Biochemist: The target is bacterial segregation and condensation protein B: MERVFLKKAIESILFVSQKPVSIRDLHKVFSDVDLEEITGCLEELIREWRDLDRGFSIYEVGGGYQFRTCPSYSDFIARFKEIKPFKLSRAALEVLAIVAYRQPITRLEIDYIRGVDSSGVIGVLLDKRLIEIKGRKEVVGRPFLYGTTQEFLEVFGLRSLEDLPTLKEIEEIDRELKLISGD

The starting design is a 66-residue minibinder: MTKEELEKLYKLLIEKFKDDEEILDIIRDIYNEGMSKGDYAAAYRRFKYYTFFAAFVYRKERRRRQ

How does it sit?

Structural biologist: All structures and effects here come from comparing computed models, not from measurements. The binder's third helix makes most of the contacts, laying Y49, Y50, F53, F56 and V57 along a largely hydrophobic surface that includes the target's L93, Y101, F156 and L158. Helix 2 offers D25 and D29 to target R90, while helix 1 rests against the target's C-terminal helix.

Biochemist: Summarise the binding consequence of L12E/F56R.

Structural biologist: Greatly reduced binding is predicted. In the starting design, L12 touches target L177 and I180, and F56 touches target L158 and P165. Charges probably suit these greasy patches poorly, but the mutant cannot be placed reliably, and neither substitution can be blamed alone.

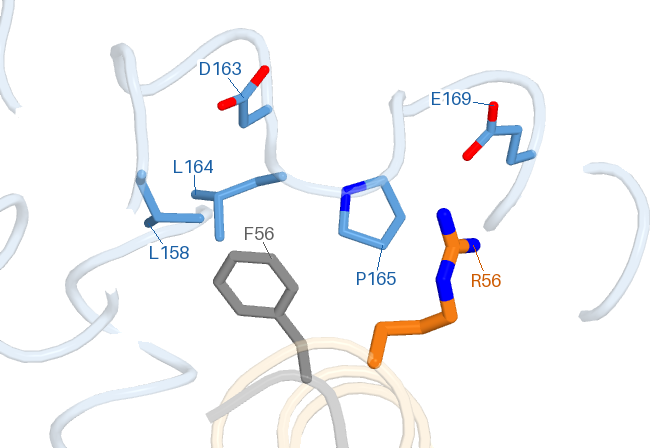
F56R near target L158, P165 and E169, with the old side chain gray, the new one orange and target residues blue. Only one of the repeated predictions is pictured each time, with dashes for its possible hydrogen bonds; the text goes by what most predictions agree on, which may be fewer bonds.

Biochemist: Is binding preserved in D29Y/V57F?

Structural biologist: No, it's predicted to fall. Y29 still touches target R90 but gives up the salt bridge. F57 keeps valine's partners, target L93 and F156, and adds F86. The lost charge pairing may outweigh that gain, or the ring may be too bulky.

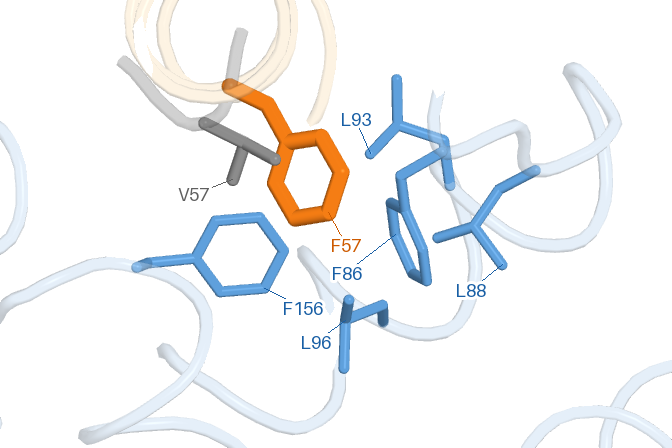
V57F among target F86, L93 and F156.

Biochemist: How's binding affected by Y49Q/E61R?

Structural biologist: Very negatively, in the prediction. Y49 lies against target Y101, R102, I113 and L167 and hydrogen-bonds to R102, whereas E61 only grazes target F86. No dependable arrangement emerges for the mutant; losing the well-surrounded ring seems the likelier cause.

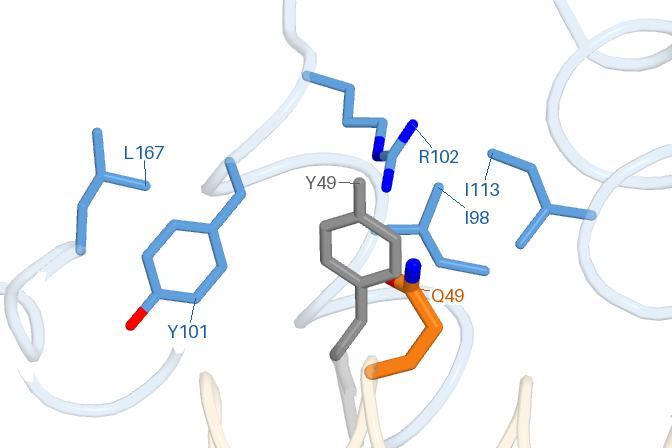
Y49Q among target Y101, R102, I113 and L167.

Biochemist: What is the consequence of L12K/Y44R?

Structural biologist: Enhanced predicted binding, making this the current lead. Position 12 trades target L177 and I180 for contact with I173 and a salt bridge to E176. In helix 3, R44 turns a hydrogen bond to target D174 into a salt bridge. Both positive charges plausibly complement this acidic target helix, though their contributions can't be separated.

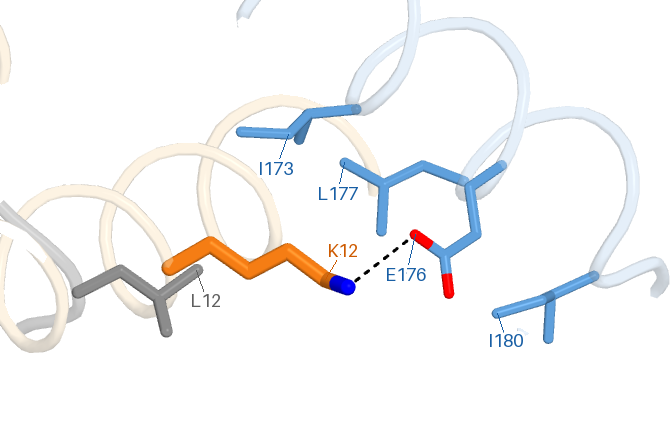
L12K beside target I173, E176, L177 and I180.

Biochemist: Does binding hold up when Y50F/F53V is added?

Structural biologist: No, it's predicted to drop sharply. Y50 touches target R90, L93 and E94 and hydrogen-bonds to the R90 backbone; F50, lacking the hydroxyl, holds no lasting contact. F53 reaches a hydrophobic pocket including target L93, A97, Y101 and F152, but the shorter valine meets only L93 and A97. The binder shifts, suggesting that one or both original rings anchor it.

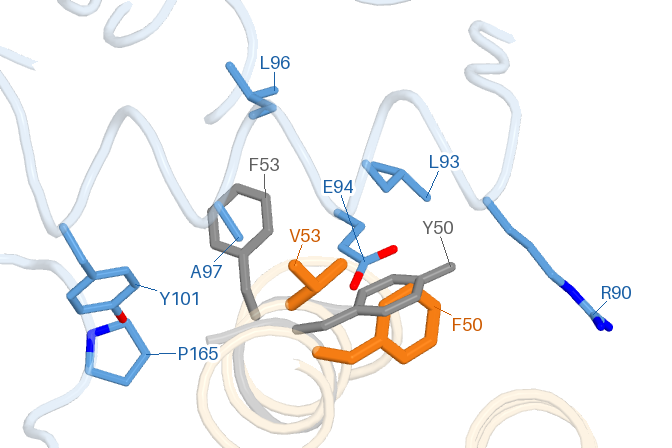
Y50F and F53V near target R90, L93, E94, A97 and Y101.

Biochemist: How does L13A/Y58N affect binding?

Structural biologist: The modelled effect is strongly negative. In the current lead, L13 meets target I170 and Y58 meets target L93. Neither smaller replacement keeps a stable contact, the binder moves, and its K16 loses a salt bridge to target E169. These flanking residues may help hold the helices in position.

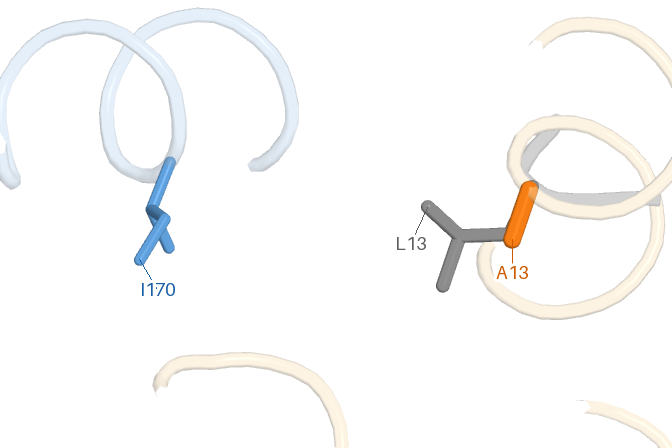
L13A beside target I170.

Biochemist: Summarise what F56W/Q66R does to binding.

Structural biologist: Predicted binding improves, and both substitutions join L12K/Y44R in the current lead. W56 retains target L158 and P165 and also reaches F156. At the binder's tip, Q66 brushes target I83, while R66 has no settled partner. The broader ring covering more hydrophobic surface is the likely explanation, although this pair doesn't isolate it.

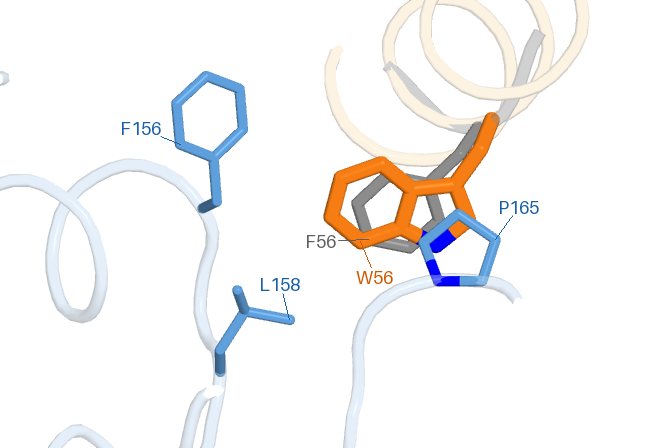
F56W against target F156, L158 and P165.

Biochemist: Is binding preserved with E33P/R63M?

Structural biologist: No, it's expected to be much weaker. R63 only skims the target, while M63 engages target Y59 and P71 and makes a backbone hydrogen bond to R68. E33's faint contact with target V116 disappears. Proline lacks the amide hydrogen a helix needs, so disturbance of helix 2 could outweigh the added contacts.

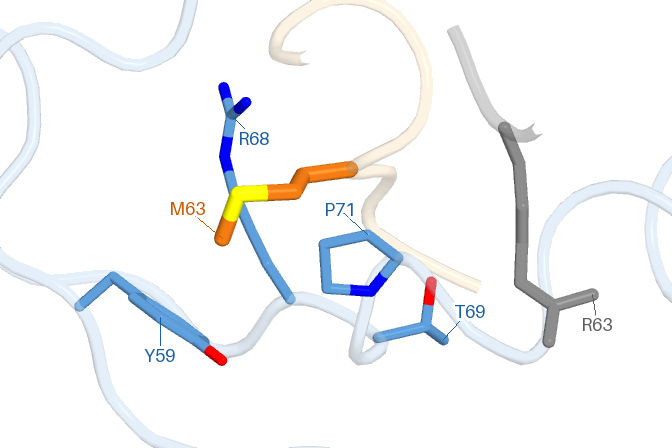
R63M near target Y59, R68 and P71, with the old binder laid onto the new pose.

Biochemist: How's binding affected by R46Y/F53Y?

Structural biologist: Very negatively, by prediction. The substitutions remove R46's salt bridge to target E94 and add a hydroxyl to the ring that sits among target L93, A97 and F152. Either could be costly, but the mutant's placement is too uncertain to describe new contacts.

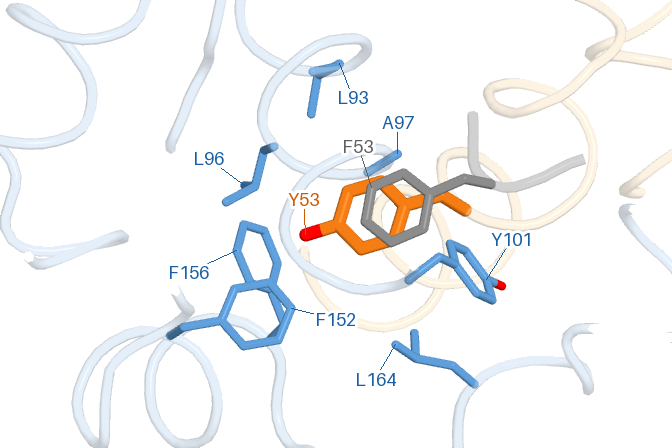
F53Y among target L93, A97, Y101 and F152.

Biochemist: What is the binding consequence of K37G/V57M?

Structural biologist: A large predicted reduction. K37 has only a glancing contact with target G115 and V116 to lose, and M57 meets target L93 and F156 just as valine does. The contacts don't explain the drop, though glycine might loosen helix 2.

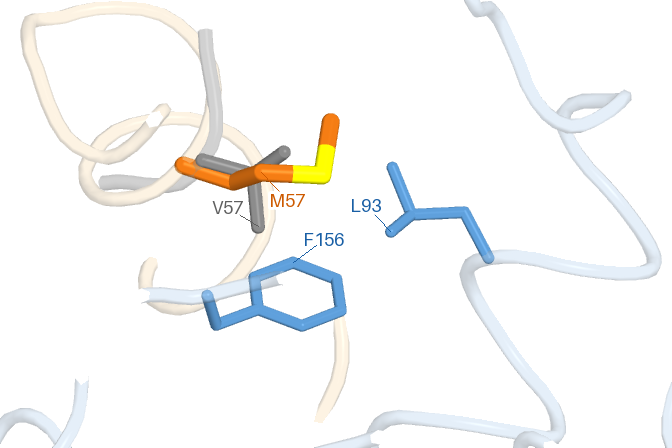
V57M beside target L93 and F156.

Biochemist: Does F53Y/V57I preserve binding?

Structural biologist: No, modelled binding is reduced. Y53 merely brushes target L93 instead of filling the pocket, I57 loses valine's hold on target L93 and F156, and the binder shifts. Both mutants containing F53Y fare worse, consistent with a pocket that dislikes a hydroxyl, although each carries another substitution.

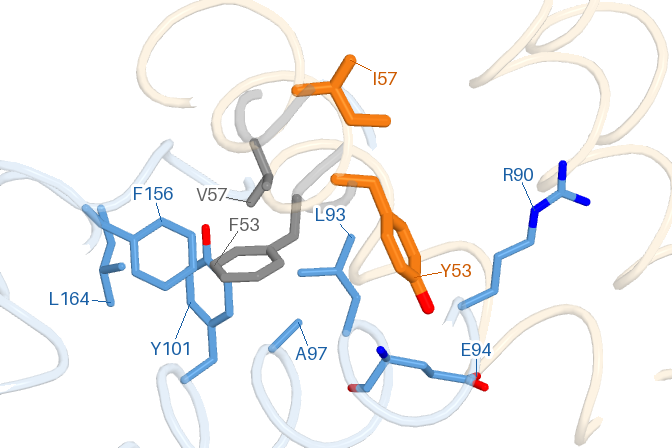
F53Y and V57I near target L93, A97, Y101 and F156.

Biochemist: How does binding respond to K12Q/Y49L?

Structural biologist: It's predicted to weaken greatly. Neutral Q12 loses target I173 and the salt bridge to E176. L49 touches target I98, Y101 and I170, but gives up I113, L167 and the hydrogen bond to R102. Both positions lose a polar interaction, so hydrophobic contact alone may not suffice here.

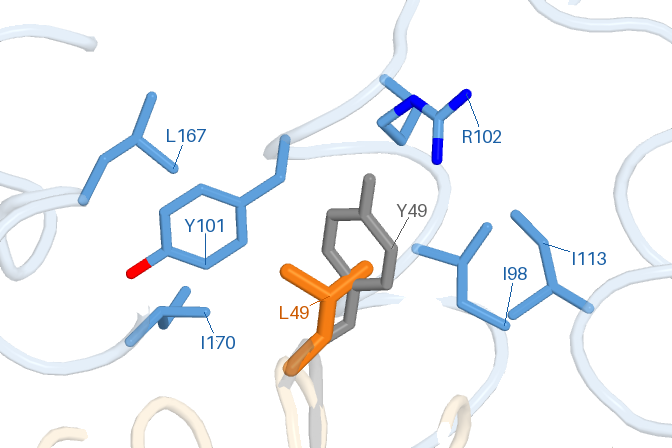
Y49L among target I98, Y101, R102 and I170.

Biochemist: Summarise the effect of A42E/A54I.

Structural biologist: Much weaker computed binding. Both alanines in helix 3 scarcely reach the target. E42 now lies against target R114 and G115, and I54 against target L93, while the binder's F53 loses L93. Larger side chains may be crowding a close fit.

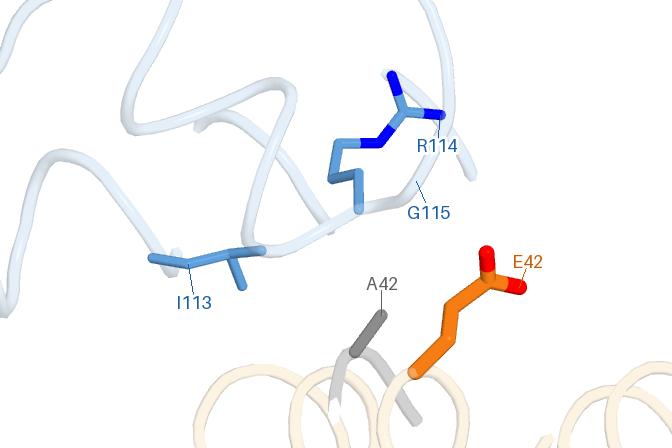
A42E beside target I113, R114 and G115.

Biochemist: Is binding maintained in L13V/F52W?

Structural biologist: No, the prediction is weaker. V13 remains marginal near target I170, and W52 meets the same target E169 and I170 as phenylalanine, so the larger ring finds no new partner. Elsewhere, binder F53 gains target F156, but binder D25 loses its salt bridge to target R90, which may contribute.

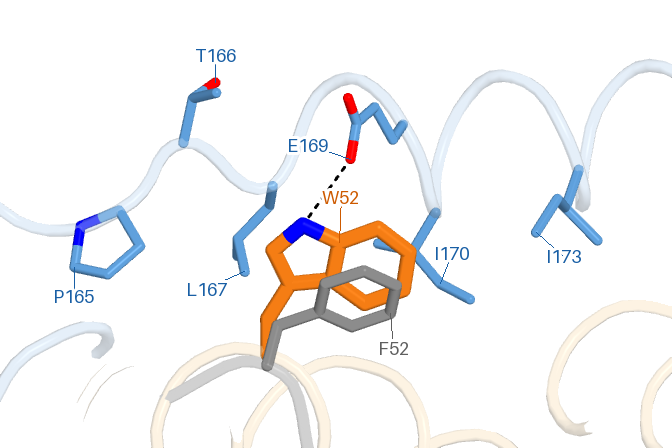
F52W near target P165, E169 and I170.

Biochemist: How's binding affected by E33R/Y49W?

Structural biologist: Very negatively in the model, which finds no trustworthy placement. E33 hardly touches target V116, so suspicion falls more on position 49. Tryptophan is aromatic, but its shape may not reproduce tyrosine's fit and hydrogen bond to target R102. The charge reversal at 33 could also matter.

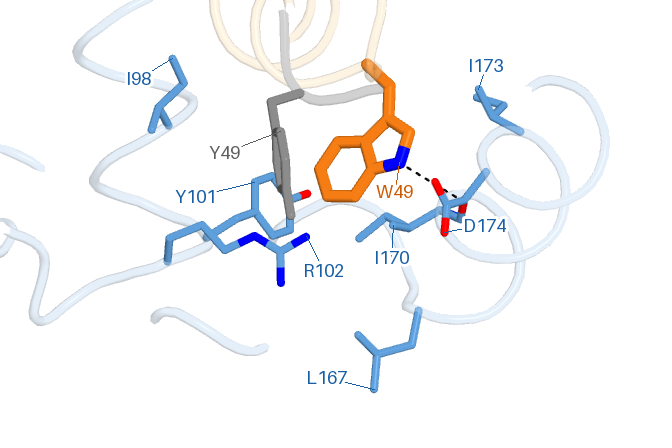
Y49W among target I98, Y101, R102 and L167.

Biochemist: What is the consequence of T51V/R66T?

Structural biologist: Enhanced predicted binding, so this becomes the current lead. Neither position touches the target consistently, before or after, and binder K48 loses target L167, so the contacts don't account for the gain. Valine might improve the binder's internal packing around helix 3, but that is conjecture.

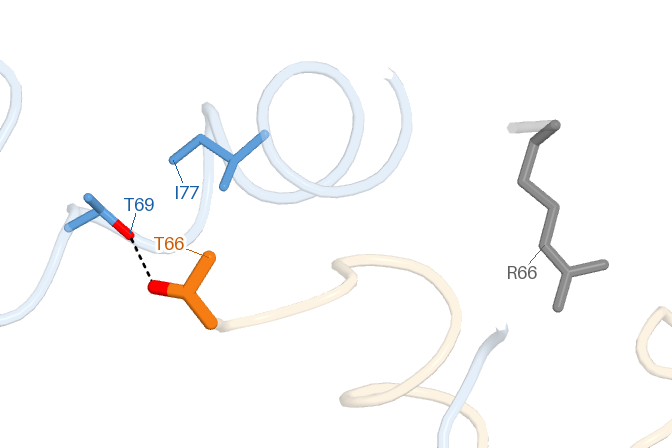
R66T near target T69 and I77, with the old binder laid onto the new pose.

Biochemist: Is binding preserved in Y50L/W56K?

Structural biologist: No, a large loss is predicted. L50 keeps target L93 and E94 but cannot supply tyrosine's hydrogen bond to the R90 backbone. K56 keeps target P165 and gains a salt bridge to E169, yet lets go of F156 and L158. The new charge pair apparently cannot make up for what the rings provide.

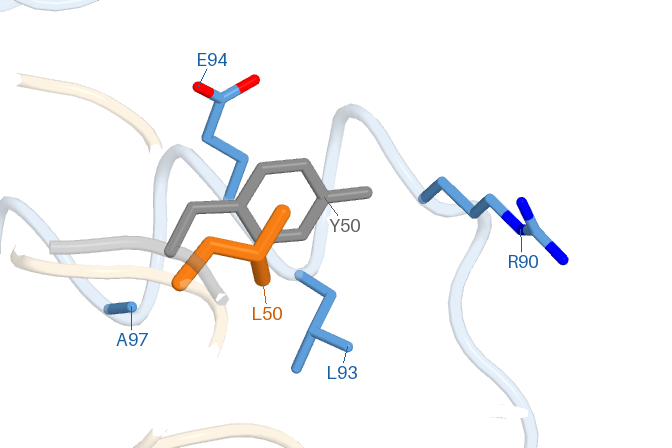
Y50L beside target R90, L93 and E94.

Biochemist: Which design comes out best overall?

Structural biologist: The one carrying L12K/Y44R/T51V/F56W/Q66T. Its interface is modelled with confidence, and it is predicted to bind far better than the starting design.

Its sequence is: MTKEELEKLYKKLIEKFKDDEEILDIIRDIYNEGMSKGDYAAARRRFKYYVFFAAWVYRKERRRRT

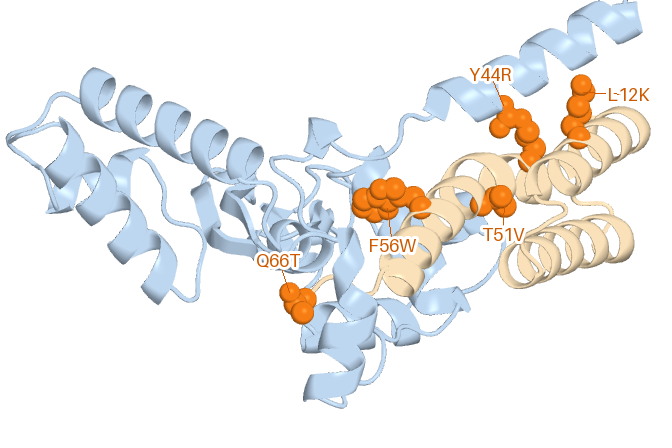
The final complex, with the target pale blue, the binder pale orange and side chains that differ from the start as orange spheres.

Biochemist: So what does this target want from a binder?

Structural biologist: The predictions favor a helix with a closely fitted aromatic face. That means tyrosine at 49 and 50, hydrogen-bonding to target R102 and the R90 backbone, phenylalanine at 53 in the pocket by target A97 and F152, tryptophan at 56 across target F156, L158 and P165, and a compact valine at 57. Around that face they favor complementary charges: binder K12, K16 and R44 for target E176, E169 and D174, binder R46 for target E94, and binder D25 and D29 for target R90.

Because the substitutions come in pairs, preferences at single positions remain inferences. Still, the predictions argue against shrinking the central rings, placing a charge at 56 or a hydroxyl at 53, enlarging residues 42, 49, 52, 54 or 57, and putting proline or glycine into helix 2.